# Designing a minibinder against prefoldin subunit alpha

The target was prefoldin subunit alpha from Methanomicrobiales, part of a chaperone that captures unfolded proteins. The site comprised its N-terminal loop, the following helix and part of its C-terminal helix.

Target sequence: MVSNLDNVDPREIEMLQQYLNEFGQQAEAYTAQLQILEQRRIESLTAIETIKNIGSQPDNTMLLEIGGGASMKVKALEPDNVFVNIGSNVIVEKTSDESVSYLEDRIIELEALEKKVSETITEIRKQASDVAKKMEDLYKKYQAQSGN

Starting binder, 69 residues: QLASEKMVEAAAKYMREIIEEIKEIEESGKDDEKSRKELRDLRGSLERIYDIAEEFFSEEQIEELLSML

In silico complex, binder last:
Amino acid sequence: MVSNLDNVDPREIEMLQQYLNEFGQQAEAYTAQLQILEQRRIESLTAIETIKNIGSQPDNTMLLEIGGGASMKVKALEPDNVFVNIGSNVIVEKTSDESVSYLEDRIIELEALEKKVSETITEIRKQASDVAKKMEDLYKKYQAQSGN
Amino acid sequence: QLASEKMVEAAAKYMREIIEEIKEIEESGKDDEKSRKELRDLRGSLERIYDIAEEFFSEEQIEELLSML
């Protein structure tokens, strides 16, 4: 039963709709950021696997995937000499062991960032859910007072 | 703090509109039951908007909101 003290101004619902839209846009932006971080981590894992596989082969050969399910046999010219971009397009030479260590540290950093971004997305979605619940409650009261 | 500047602006806009309506009723001098109910409803709406702002806005954003009223 609707109380006379619970009359709802429709501007309250309009304001909450704007809040919901803003949280939605934030969640989309952080989700895009998370996907980029995940891709960087996967690239680092793949690089580690490649470095280790070259080092374990006689003659330093490997199958280089070239797209479309095709591969080409290649031979590493300098199998213990890896060129690593360490940021800002600064490329340094490292041994295979140094490169793996660097990439492992990078993966740890990326995992920490991914966790932080994922937690932020969860919080945004919780707040959006709280807004949606407030909107539902207000809309029911508004309908009751308007006879709809 | 997750609230955007646009959320603060929206709260301020609607609060100002409600405050102006309260002023108009108070300045009219009407004191019948309909006018008292309208004031109660408008003040309730204002209180609810502020309560929601406290839930989602940082202390800095609350200060900003109040400065816009």

Nothing was assayed; all structures and effects on binding were model predictions. Each binder mutant was compared with the parent, the best design up to that point.

## The binder's two helices

Y14L with L42I was predicted to weaken binding greatly. Binder Tyr14 had rested against target Arg11 and Met15 and hydrogen-bonded to Glu14 and Gln18, bonds a leucine side chain cannot make. Binder Leu42 had only grazed the target. The mutant could not be placed reliably, leaving the cause uncertain.

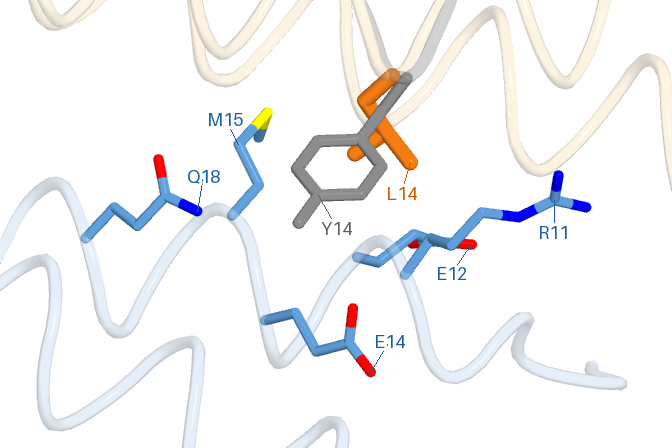
Y14L laid onto the parent's pose near target Arg11, Glu14, Met15 and Gln18, with the old side chain gray, the new one orange and target residues blue. Here and below, any dashes link polar atoms that lie close in one sampled model; a bond that most other predictions lack is treated as absent in the text.

According to the prediction, D41E with S45R made the binder far worse at holding the target. Binder Asp41 had hydrogen-bonded to target Asn7, and binder Ser45 to target Glu12. No dependable pose emerged; arginine may have been too long for the serine's place, despite its complementary charge.

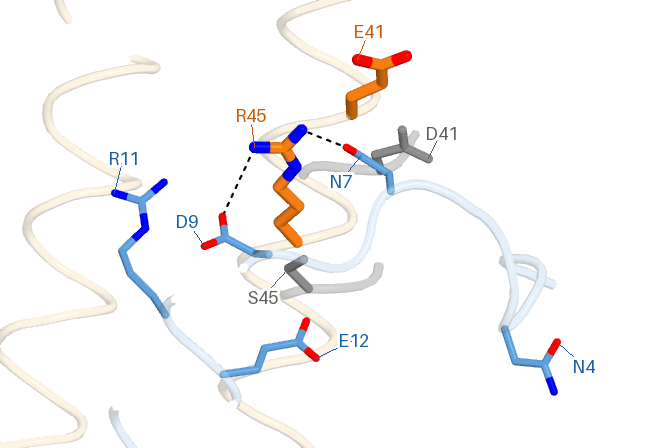
S45R and D41E with target Asn7, Asp9, Arg11 and Glu12.

The D41N, R48K mutant outperformed the parent in the model and became the new parent. Binder Asn41 stayed against target Asn7 but now hydrogen-bonded to Asn4. Binder Lys48 kept arginine's salt bridge to target Glu12 and backbone bond to Asn7, adding another to the Leu5 backbone. That bond may have helped, as may removing a negative charge near an acidic loop.

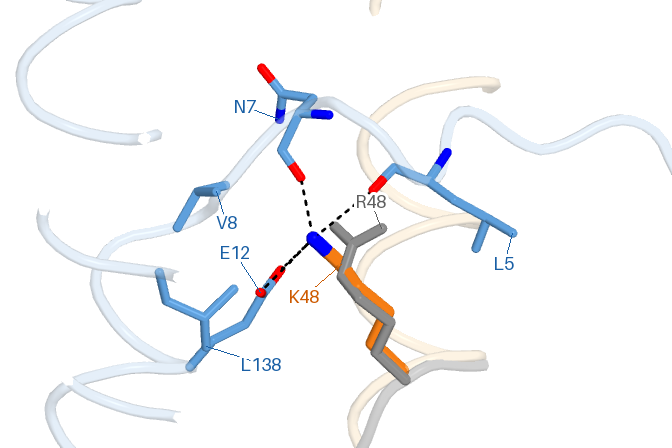
R48K with target Leu5, Asn7 and Glu12.

## The first helix and the flanking loops

The computed consequence of M7V, A10L and Y14W was much weaker binding. Binder Met7 had lain against target Tyr19, Glu22 and Phe23, Ala10 against target Gln18, and Tyr14 against target Arg11, Glu14 and Met15. Shortening one side chain while enlarging two plausibly spoiled the fit, though no trustworthy pose was available to check.

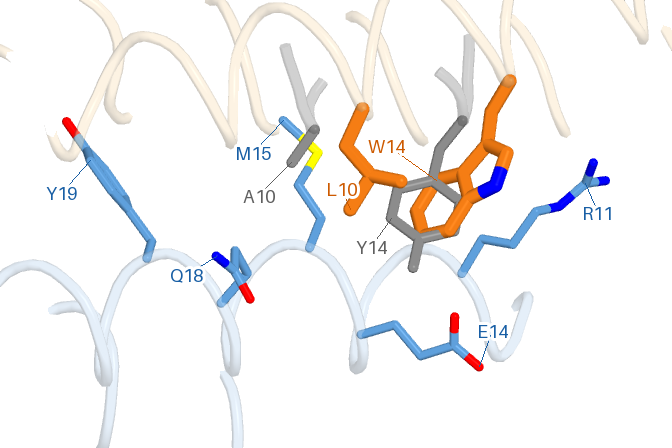
Y14W and A10L with target Arg11, Met15 and Gln18.

A3F, R40K and F57R left the binder far less able to hold the target, by prediction. Binder Phe57 had packed against target Tyr19, Arg40 had touched target Val2 and Asn4, and Ala3 had made little contact. The pose shifted, and none of the new residues engaged steadily. Losing the aromatic partner of Tyr19 was one possible cause.

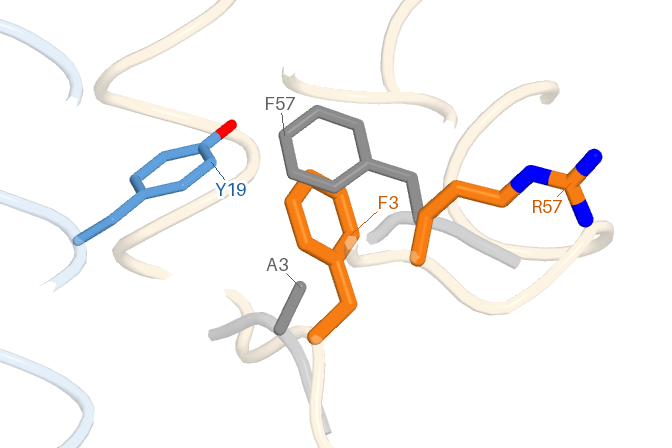
A3F and F57R, with target Tyr19.

In the model, I18L with R43K fell far short of the parent. Binder Ile18 had brushed target Arg11, and binder Arg43 had leaned on target Ser3. Both contacts faded as the pose moved, and binder Lys48 lost its salt bridge to target Glu12. The old contacts hardly explained so large an effect from conservative replacements.

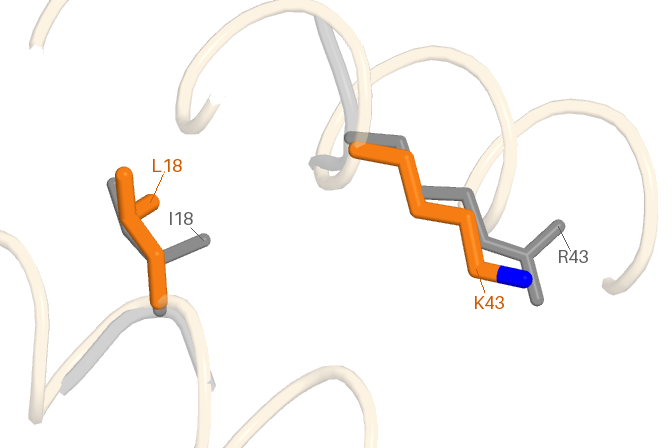
R43K and I18L, with the old binder laid onto the new pose and no target residue close enough to draw.

Together, K6N, Y14T and N41V roughly preserved predicted binding and were not carried forward. Binder Asn6 added a hydrogen bond to target Glu22, Thr14 retained only target Arg11, and Val41 touched target Asn7 without bonding to Asn4. Gains may have offset losses, but neither Tyr14 nor Asn41 appeared indispensable.

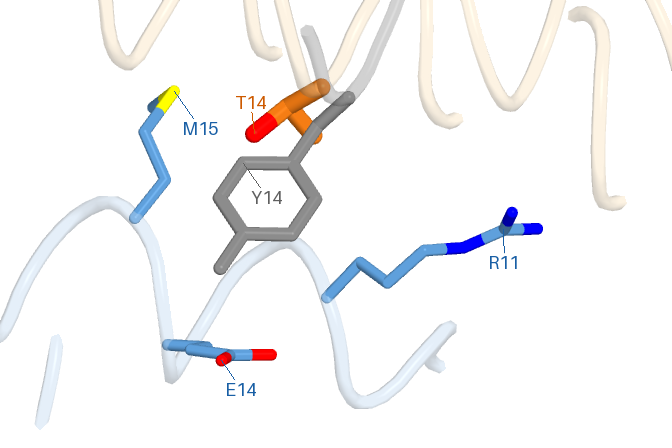
Y14T with target Arg11, Glu14 and Met15.

## Around target Glu12 and Tyr19

The model judged Q1D, R43Y and S45H to make the binder much worse at gripping the target. Binder His45 kept serine's hydrogen bond to target Glu12 and reached Asn7, Val8 and Asp9, while Asp1 and Tyr43 found no steady partners. Binder Asn41 lost its packing on target Asn7, and Ile49 on target Glu12, suggesting that the ring crowded its neighbors.

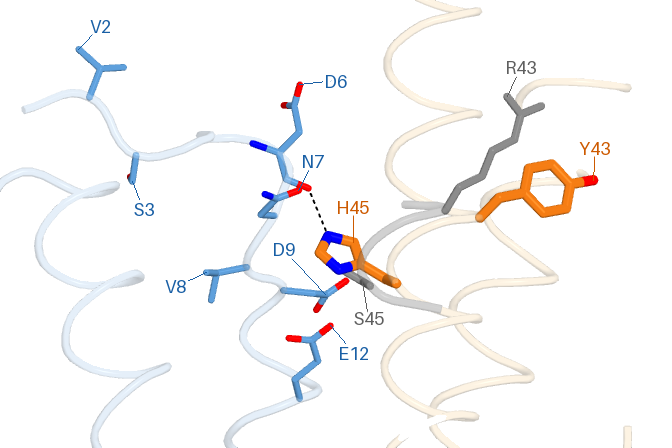
S45H and R43Y with target Ser3, Asn7, Val8, Asp9 and Glu12.

The M7F, F57V mutant badly underperformed the parent in the calculation. Binder Met7 and Phe57 had both touched target Tyr19, so altering both may have disrupted one hydrophobic cluster. The mutant's position was too uncertain to interpret.

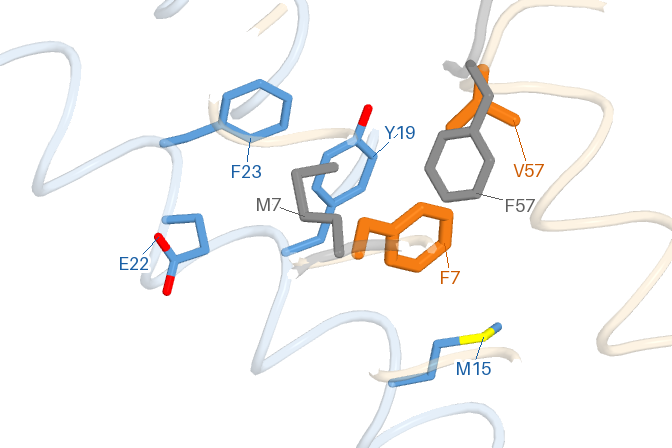
M7F and F57V with target Tyr19, Glu22 and Phe23.

The predicted result of I49E with E55R was a large loss of binding. Binder Ile49 had packed against target Glu12 and Met15; glutamate lost Met15 and set a like charge beside Glu12. Binder Arg55 formed a salt bridge to target Asp130 in place of one to Lys134. The pose shifted and binder Ser45 lost Glu12, consistent with repulsion at position 49.

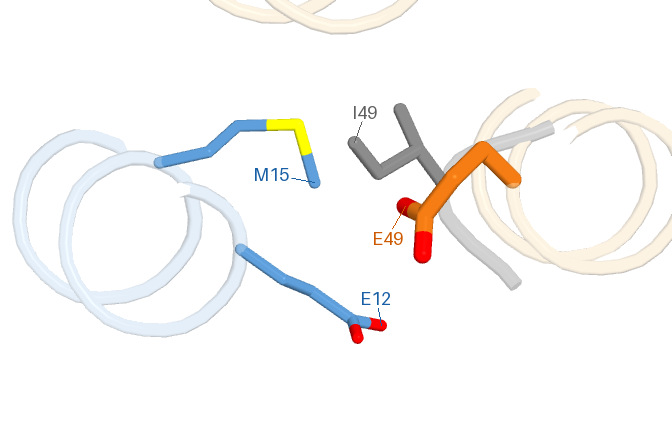
I49E with target Glu12 and Met15.

I18N with G44Q was expected to loosen the binder's hold severely. Binder Asn18, like isoleucine, only skimmed the target, and Gln44 lost glycine's faint contact with the target's N-terminal loop. Binder Ser45 switched its hydrogen bond from target Glu12 to Asp9, perhaps because the added bulk displaced that loop.

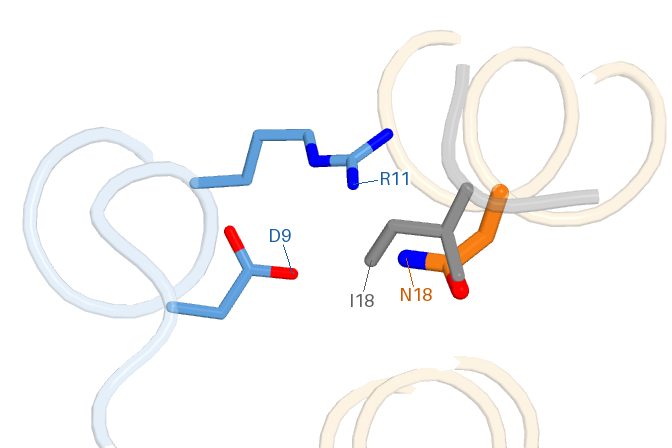
I18N with target Asp9 and Arg11.

## Across the target's two helices and their edges

When assessed computationally, M7F with E55M underperformed the parent. Binder Phe7 gained target Met15 and Gln18 but lost Phe23, and binder Met55 gave up the salt bridge to target Lys134. Binder Leu2 also came away from target Gln26, Glu123 and Ile124, so the rigid ring may have unseated the binder's N-terminus.

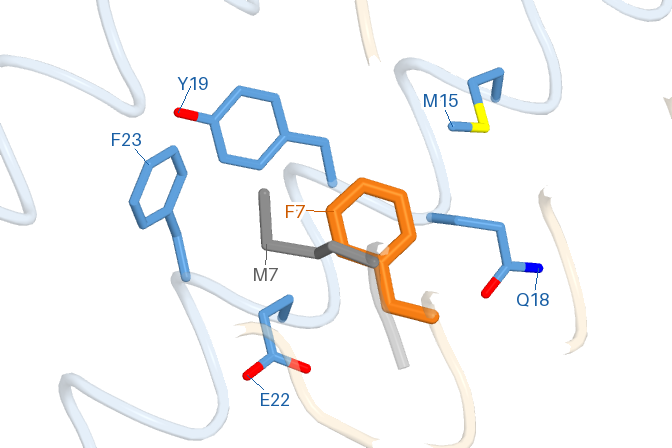
M7F with target Met15, Gln18, Tyr19, Glu22 and Phe23.

R43N with E55N left predicted binding about unchanged, and the parent was kept. Binder Asn43 touched target Met1 instead of Ser3. Binder Asn55 shed both the attraction to target Lys134 and the repulsion from Asp130, which may have cancelled out.

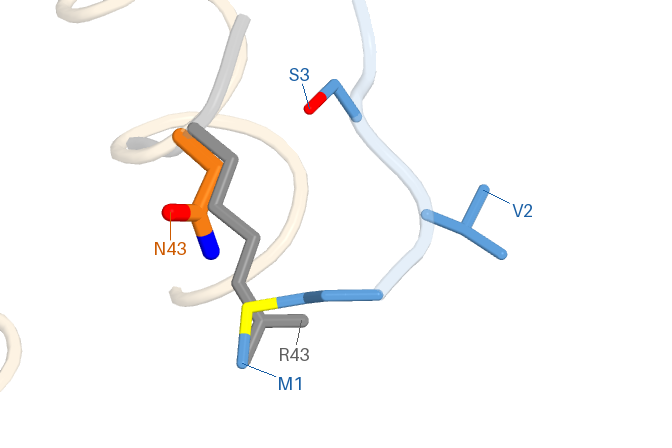
R43N with target Met1, Val2 and Ser3.

By the prediction, E20Q, K48R and E55T made the binder worse at holding the target. Binder position 20 stayed out of steady contact, and Thr55 merely grazed target Lys134. Binder Arg48 kept the salt bridge to target Glu12 but bonded to the backbone of Asn4 instead of Leu5, hinting that lysine suited this loop better.

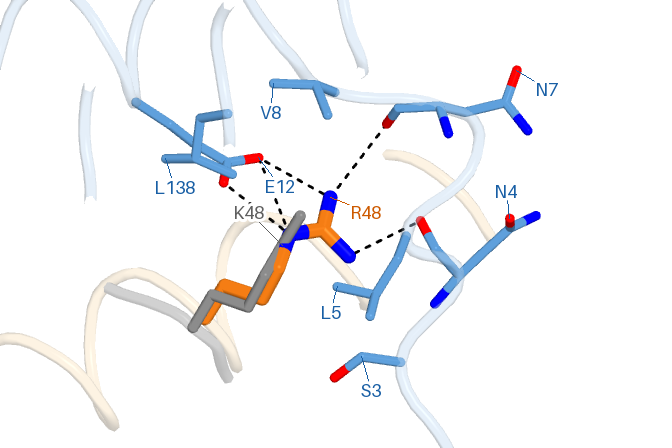
K48R with target Asn4, Leu5, Asn7 and Glu12.

The Q1Y, I52F mutant performed like the parent in the model and was set aside. Binder Tyr1 made no lasting contact. Binder Phe52 kept isoleucine's contacts with target Met15 and Leu16 and added Tyr19 and Lys134, but binder Phe56 lost Lys134. The extra bulk seemed to redistribute packing without improving it.

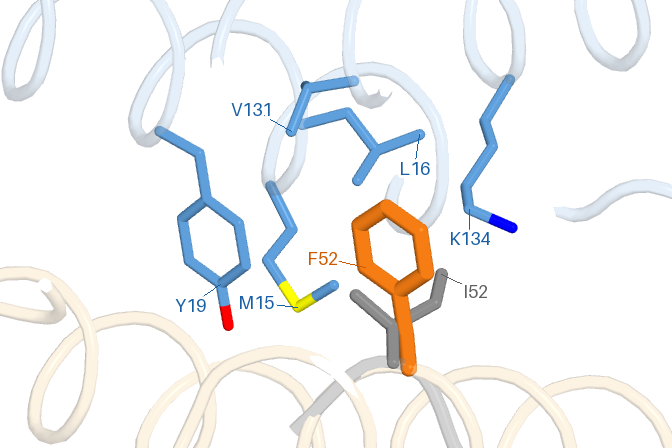
I52F with target Met15, Leu16, Tyr19 and Lys134.

L2V, E55T and F56H were predicted to strengthen binding and were adopted. Binder Val2 kept leucine's backbone bond to target Gln26 and its packing on Glu123 and Ile124, and added Gln127. Binder His56 gave up target Phe23 and Lys134 but still touched Val131 and gained a hydrogen bond to Gln127. Binder Thr55 removed the like charge near target Asp130, along with the Lys134 salt bridge. E55T had also appeared in a weaker mutant, and no replacement could be credited alone.

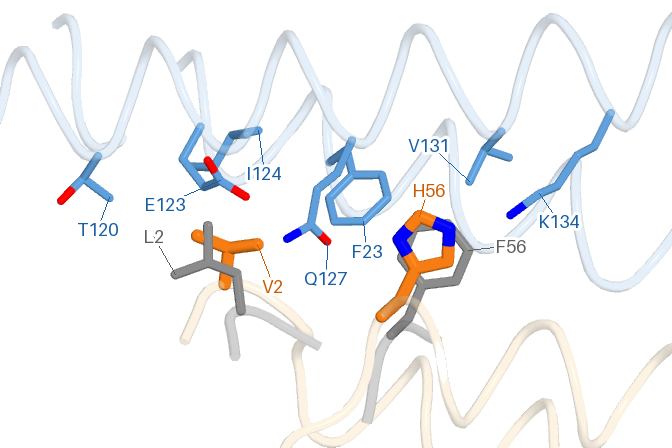
L2V and F56H with target Phe23, Glu123, Ile124, Gln127 and Val131.

## What the target asked of a binder

The best design carried L2V, D41N, R48K, E55T and F56H. It was predicted to bind far better than the starting design, with a confidently modelled interface.

Final sequence: QVASEKMVEAAAKYMREIIEEIKEIEESGKDDEKSRKELRNLRGSLEKIYDIAETHFSEEQIEELLSML

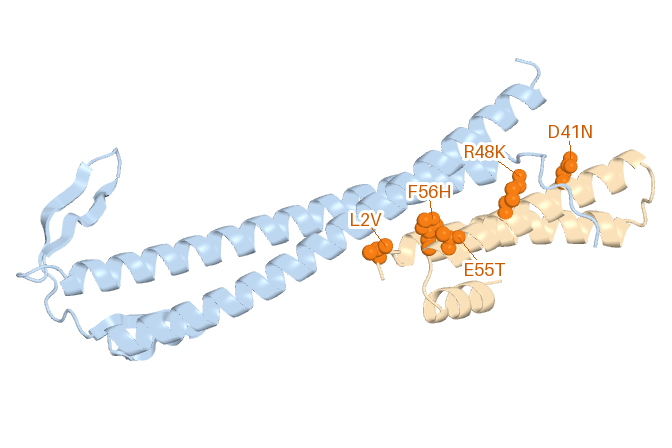
The final complex, with the target pale blue, the binder pale orange and side chains that differ from the start as orange spheres.

The predictions favored a hydrophobic center, with binder Met7, Ile49, Ile52 and Phe57 covering target Met15, Leu16, Tyr19 and Phe23. Target Glu12 and the preceding loop suited a small hydrogen-bonding residue at binder position 45, lysine at 48 and a neutral residue at 41. Binder Glu17 and Glu21 paired with target Arg11, although neither was varied. At the target's C-terminal helix, the favored combination was a compact hydrophobic residue at binder position 2, a polar ring at 56 and a neutral side chain at 55.

The predictions disfavored mutants with bulk at binder positions 44 or 45, a negative charge at 49, or replacements of Met7, Ile18 or Phe57. Because replacements always came in groups, these preferences remained inferences.